# Side chains at the interface of a minibinder and glycine cleavage system H protein

Our target was the glycine cleavage system H protein of Parasynechococcus marenigrum: MAFEFPASFRFADSHEYANADGELVRVGISAFAVDQLGDIVFVDLPDVGDSLDKGATFGSVESVKAVEDMYAPVAGEVVQRNEAVLASPEELQNDPHGEGWLLVLRPSDPSQLEALMDAGTYGTKVNAG

We started from this 63-residue minibinder: LLEELKEEIEVLKEIMAGYAEMMREAKKKAPNGERVKRLFKIYLRVYMRYKPVKEEYERLLAQ

Computed backbone of the complex, before any changes:
């Protein structure tokens, strides 16, 4: 099945996305990652105010069949986290690119977004498999 | 009948929220520790009761 990804999103090899929103960056996981996990039952996220290094583990997504760590696609401070997803992980599963977002970061180095894959490159990679 | 399912959903969600909070606190101390693993097993057992009750409630609402 072919996945479509929002054109403005940027993606890490580990399937996290980053989308710039003014000075802030919205972070989540791709629909491909959600599909690979199956029934998502638990999400763990950092606290608001935490600082993340690029590539550092920031949380986990746990399904009935797998536990996967999530890695920060860019460095930054957590300014918001999605409390609705923490309370109801189904939101992540149902709409990962929209209402299933996970964090909003204030990036410490906005140029790190440019190192991530664009949606076309990411889409070709995950749809080839 | 619908009200009973809704009440059970609310109770199960409250139980899950309590275990989720305990799991998050336990992960801060030892992210891969035995306490986290035990809490998750319990959380998952509650989820497995919650999911069919929620699906039945939603099915009846759709009628």
């Amino acid at each position: 099945m072919a996945f479509e990804f929002p054109a403005s999103f940027r993606f890490a090899d580990s399937h996290e996305y980053a989308n710039a929103d003014g000075e802030l960056v919205r972070v989540g996981i791709s629909a491909f990652a959600v599909d690979q996990l199956g029934d998502i039952v638990f999400v763990d996220l950092p606290d608001v105010g935490d600082s993340l290094d690029k590539g550092a583990t920031f949380g986990s997504v746990e399904s009935v069949k797998a536990v996967e760590d999530m890695y920060a696609p860019v460095a930054g401070e957590v300014v918001q986290r999605n409390e609705a997803v923490l309370a109801s992980p189904e939101e992540l599963q149902n709409d990962p690119h929209g209402e299933g977002w996970l964090l909003v970061l204030r990036p410490s180095d906005p140029s790190q977004l440019e190192a991530l894959m664009d949606a076309g490159t990411y889409g070709t990679k995950v749809n080839a498999g | 009948l619908l009200e009973e399912l809704k009440e059970e959903i609310e109770v199960l969600k409250e139980i899950m929220a309590g275990y989720a909070e305990m799991m998050r606190e336990a992960k801060k101390k030892a992210p891969n520790g035995e306490r986290v693993k035990r809490l998750f097993k319990i959380y998952l057992r509650v989820y497995m009761r919650y999911k069919p009750v929620k699906e039945e409630y939603e099915r009846l609402l759709a009628q």

Let's begin with the site. At its center were the target's hydrophobic strand residues V41 and F42, with L86 nearby and the acidic D39, D44, D47, E62, D69 and E90 around them.

The binder's first helix laid A20, M23, R24 and K27 against target F42, while its second helix covered target V41 with F40, Y43, L44 and Y47. Binder lysines formed salt bridges to several of the surrounding acids. Nothing here comes from measurement; every structure and every outcome was predicted.

## R to L at position 24, L to E at position 44

In the prediction, R to L at position 24 with L to E at position 44 appeared to impair binding. Binder R24 had rested on target F42 and L86 and hydrogen-bonded to the backbone of V43 and L86, while binder L44 had covered target V41.

The variant could not be placed reliably. A leucine side chain cannot form hydrogen bonds, and glutamate would bring charge to a hydrophobic contact, so either could have been responsible. We kept the starting design.

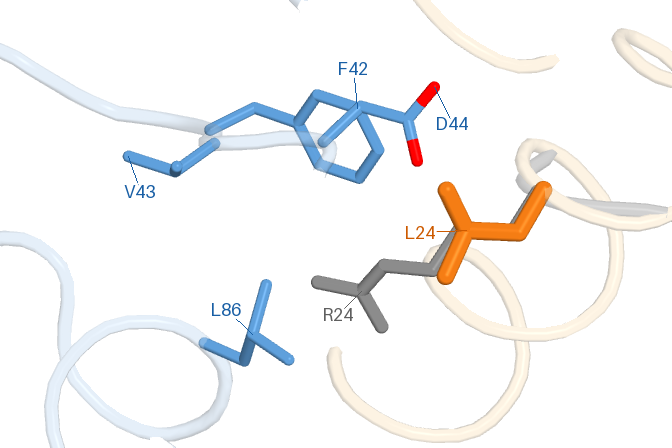
R to L at position 24 is overlaid on the earlier design's pose, with the old side chain gray, the new one orange, and target F42, V43, D44 and L86 blue. Only one of the repeated predictions is pictured each time, with dashes for its possible hydrogen bonds; the text counts only contacts that most of the models share.

## N to R at position 32, Y to W at position 47

This variant carried N to R at position 32 and Y to W at position 47; predicted affinity rose greatly over the starting design. In the binder's loop, N32 had lacked a steady partner, whereas arginine formed a salt bridge with target D69. On the second helix, Y47 had touched only target V41, and the larger tryptophan reached D39 and V64 too. Binder R24 also gained a salt bridge to target D44.

Both charge pairing and broader packing plausibly helped, though we could not divide the credit. We carried both substitutions forward.

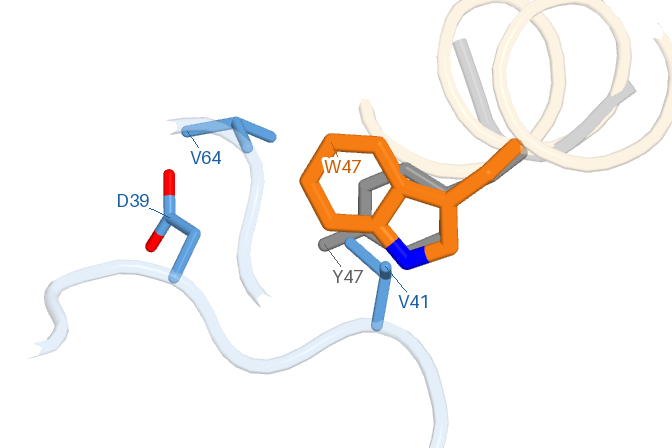
Y to W at position 47 is shown with target D39, V41 and V64.

## K to Y at position 28, K to L at position 54

The variant with K to Y at position 28 and K to L at position 54 was expected to bind less tightly than the best design so far. The lysines had formed salt bridges with target D47 and E90, respectively. Tyrosine found no lasting contact, and leucine merely lay against E90.

Binder Y50 gained packing on target E90, but binder K27 lost its contact with target D44 and its hydrogen bond to S60. Packing against an acid probably made poor compensation for the lost charge pairs, and we kept neither substitution.

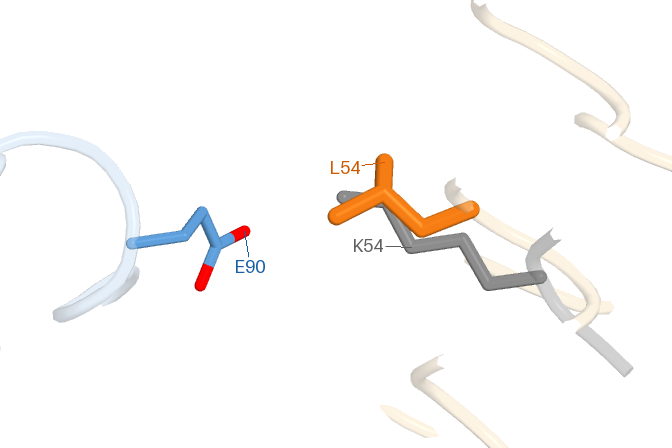
K to L at position 54 is shown beside target E90.

## R to F at position 24, R to N at position 32

R to F at position 24 with R to N at position 32 seemed strongly unfavorable to modelled binding, and no dependable arrangement of the complex emerged. Phenylalanine could not offer R24's hydrogen bonds to the target backbone or its salt bridge to D44, and restoring asparagine removed the charge that had paired with target D69. Either loss might have mattered, and both arginines stayed.

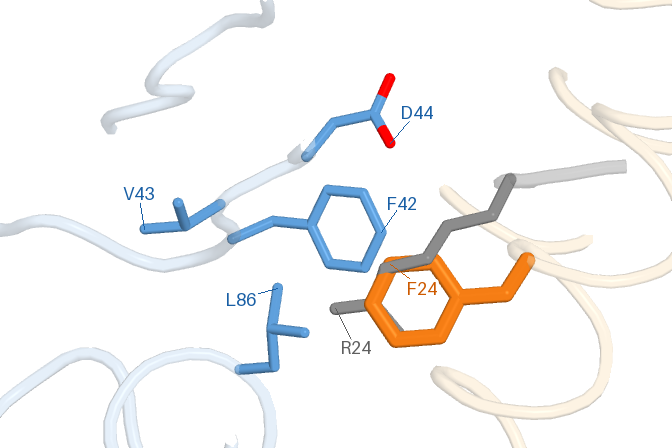
R to F at position 24 is shown among target F42, V43, D44 and L86.

## A to S at position 20, R to K at position 24

With A to S at position 20 and R to K at position 24, the variant was predicted to bind far worse, and its placement was uncertain. Why would such conservative substitutions cost so much? Serine put a hydroxyl where alanine had met the ring of target F42. Lysine kept the charge but lacked arginine's flat, hydrogen-bonding tip, which may have suited the target surface around F42, V43 and L86. We could not separate these explanations, and the pair was dropped.

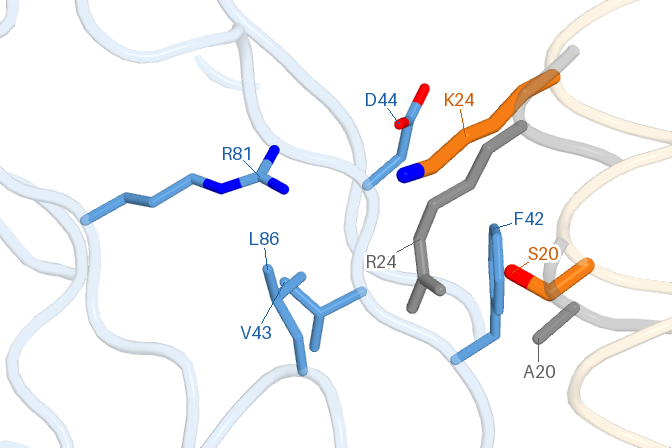
R to K at position 24 and A to S at position 20 are shown with target F42, V43, D44, R81 and L86.

## R to W at position 24

R to W at position 24, on its own, appeared to improve predicted binding. Tryptophan preserved the packing on target F42 and L86 and the hydrogen bond to the V43 backbone. It gave up the bond to the L86 backbone, and it lay against D44 where arginine had formed a salt bridge.

So this position did not need a positive charge. Arginine and tryptophan share a broad, flat group that can donate a hydrogen bond, a combination missing from leucine, phenylalanine and lysine, and that may be what counted. This variant became the best design so far.

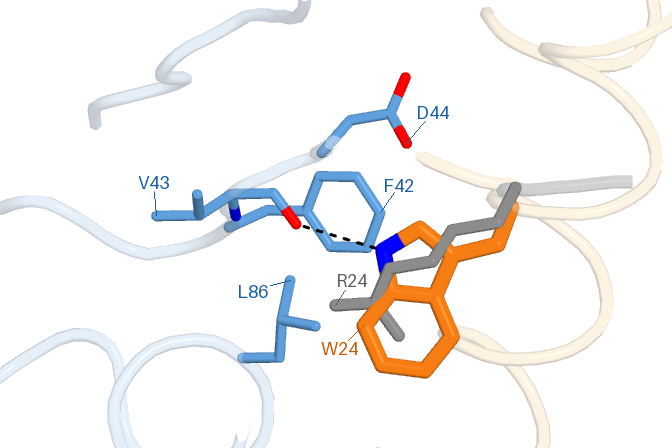
R to W at position 24 is shown against target F42, V43, D44 and L86.

## K to V at position 27, F to D at position 40

Here the binder carried K to V at position 27 and F to D at position 40; computed affinity fell sharply, leaving no trustworthy pose. Binder K27 had stretched across target F42 and D44 and paired with E62, and binder F40 had rested on target V41 and E62. Valine lacked lysine's reach and charge, while aspartate would have faced an acid. Either could explain the result, and neither was kept.

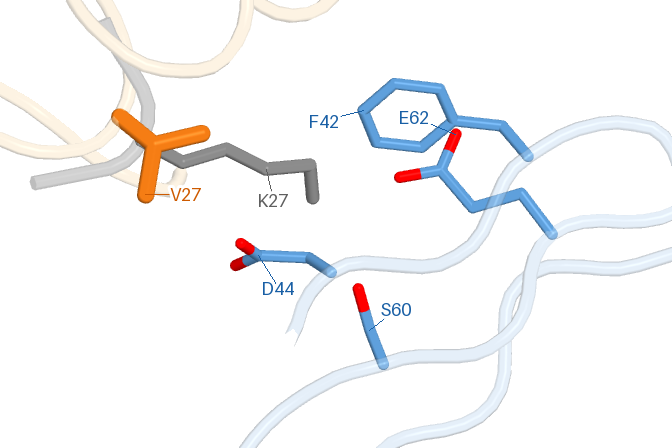
K to V at position 27 is overlaid on the earlier design's pose, with target F42, D44, S60 and E62.

## K to H at position 27, Y to W at position 43

The variant combining K to H at position 27 with Y to W at position 43 was expected to bind much less tightly than the best design so far. Its position on the target was unresolved. Histidine, shorter and mostly neutral, was probably a poor partner for target E62. Binder Y43 had touched target V41 and F42 and hydrogen-bonded to the V41 backbone, a geometry that bulkier tryptophan might not reproduce. We set both aside.

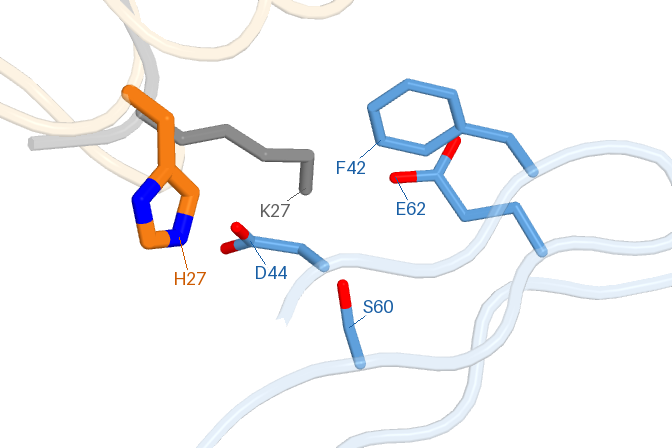
K to H at position 27 is superimposed on the earlier design's pose near target F42, D44, S60 and E62.

## F to D at position 40

Placed alone in the best design so far, F to D at position 40 seemed highly unfavorable to predicted binding. It was enough to leave the complex without a reliable pose, even with binder K27 intact. The likely reasons were lost aromatic cover over target V41 and repulsion from E62. Phenylalanine stayed.

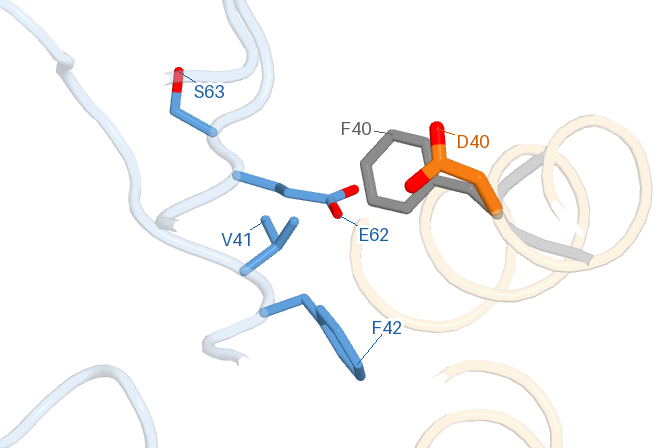
F to D at position 40 is overlaid on the earlier design's pose, with target V41, F42, E62 and S63.

## Y to V at position 43

The variant with Y to V at position 43 bound far worse, according to the prediction, and had no convincing placement. Tyrosine had supplied both a ring against target V41 and F42 and a hydroxyl for the V41 backbone. Valine is hydrophobic but short and has no hydroxyl, which suggested that hydrophobicity alone was insufficient. We retained tyrosine.

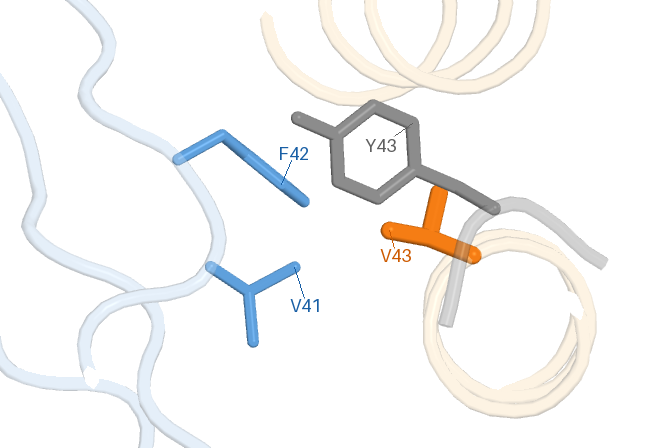
Y to V at position 43 is shown with target V41 and F42.

## K to M at position 28

K to M at position 28 appeared to impair modelled binding severely. The salt bridge to target D47 disappeared, methionine made no steady contact, and binder Y50 lost a hydrogen bond to target E90. Because methionine roughly matches lysine in length, the comparison pointed to the charge as the useful feature. Lysine stayed.

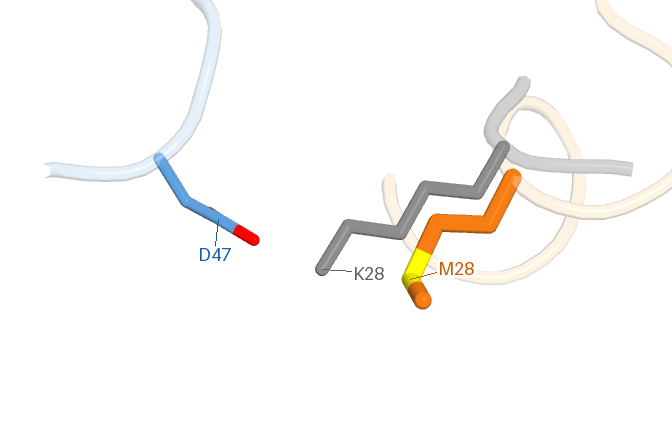
K to M at position 28 is shown beside target D47.

## W to M at position 24, K to H at position 28

This variant had W to M at position 24 and K to H at position 28; predicted affinity dropped far below the best design so far, with no clear binding mode. Methionine lacked the ring that had covered target F42, D44 and L86 and the donor for the V43 backbone. Histidine probably could not sustain the salt bridge to target D47. Their separate costs were unknown, and we took neither forward.

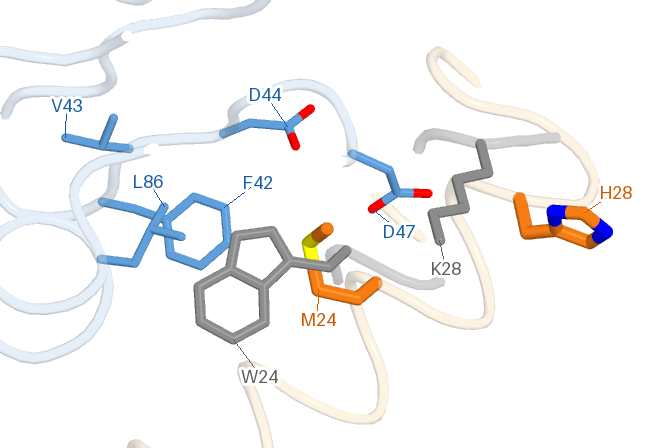
W to M at position 24 and K to H at position 28 are shown with target F42, V43, D44, D47 and L86.

## M to L at position 48, Y to W at position 50

The variant with M to L at position 48 and Y to W at position 50 was expected to bind more tightly than the best design so far. Both positions lay on the second helix. Position 48 had no steady target contact before or after, and position 50 traded a hydrogen bond to target E90 for a glancing touch.

On the first helix, binder K13 gained a hydrogen bond to the backbone of target A87. A subtle repacking might have helped, but the substituted residues' own contacts did not explain the gain. We carried both forward.

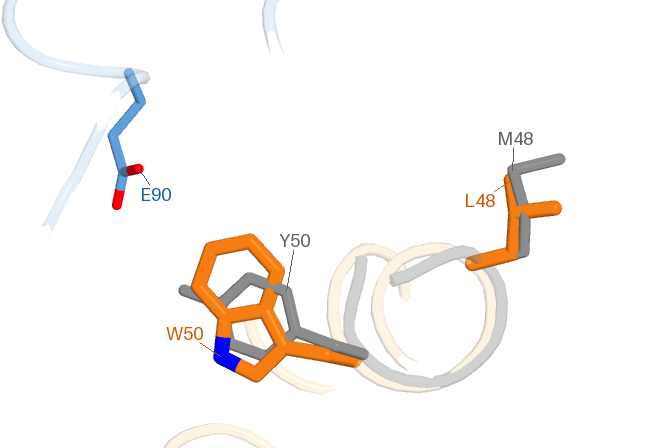
Y to W at position 50 and M to L at position 48 are shown with target E90.

## K to L at position 54

K to L at position 54, this time alone, seemed unfavorable to computed binding. By now the lysine only grazed target E90, and leucine made no lasting contact. So faint a contact hardly explained the loss, although longer-range attraction to the acidic surface might. We kept lysine.

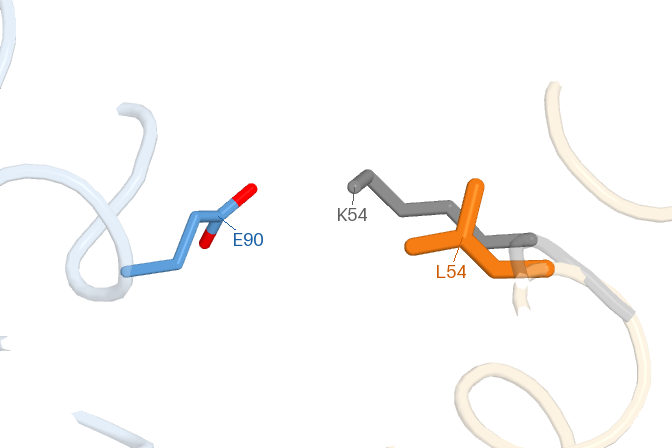
K to L at position 54 is drawn with target E90.

## R to T at position 32

With R to T at position 32, the variant was predicted to bind worse. Arginine had reached from the binder's loop to form a salt bridge with target D69, whereas short, neutral threonine found no steady partner. This supported a contribution from that bridge in its own right, and arginine stayed.

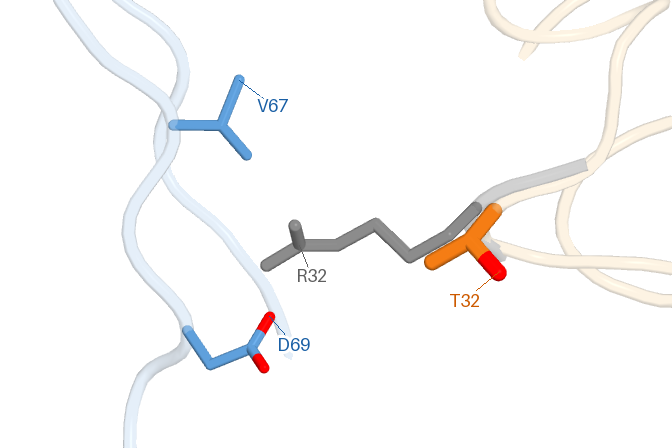
R to T at position 32 is shown near target V67 and D69.

## K to E at position 13

K to E at position 13 appeared to weaken predicted binding greatly, and the binder could no longer be placed with confidence. Lysine had donated a hydrogen bond to the backbone of target A87. Glutamate could not do that, and it may also have been repelled by target E90. We left lysine in place.

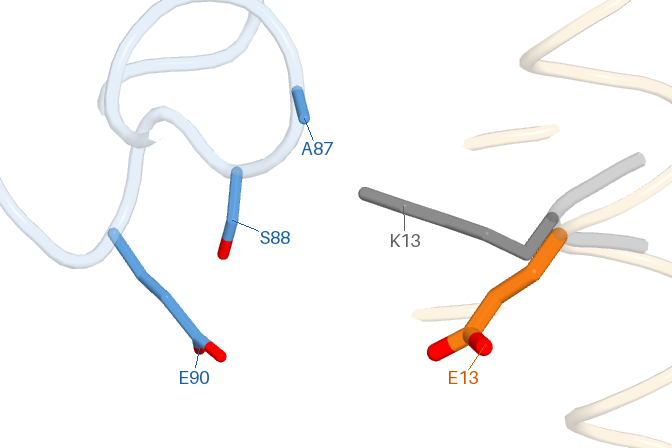
K to E at position 13 is shown with target A87, S88 and E90.

## The resulting design and the target's preferences

The best design overall combined R to W at position 24, N to R at position 32, Y to W at position 47, M to L at position 48 and Y to W at position 50. It had a confidently modelled interface and was predicted to bind far better than the starting design.

Its sequence was: LLEELKEEIEVLKEIMAGYAEMMWEAKKKAPRGERVKRLFKIYLRVWLRWKPVKEEYERLLAQ

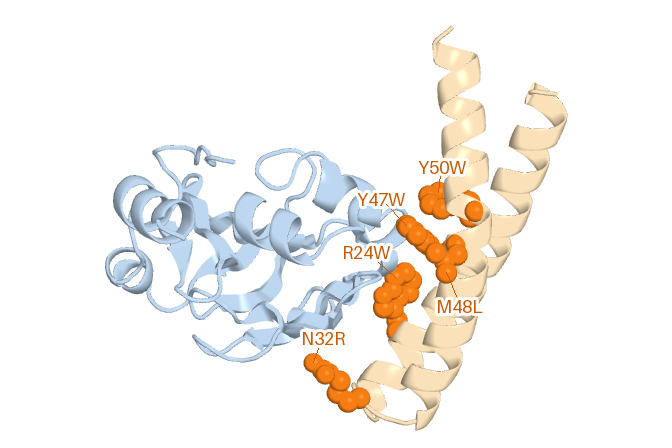
The whole final complex is shown with the target pale blue, the binder pale orange, and side chains that differ from the start as orange spheres.

So what did this target want? At the center, the predictions favored aromatic cover for target V41 and F42, supplied by binder W24, F40, Y43 and W47, with the nonpolar A20, M23 and L44 alongside. At positions 24 and 43, they favored flat side chains that also hydrogen-bonded to the target's backbone.

Around that center, they favored long, positive side chains: binder K27 facing target E62, K28 facing D47, R32 facing D69, K54 near E90, and K13 at the backbone of A87. The case for binder K27 and W47 rested on paired substitutions, and L48 and W50 were supported only together.

The predictions argued against acids at binder positions 13 and 40, against shrinking the central aromatics, and against neutralizing the positive rim, even where its contact with the target looked slight.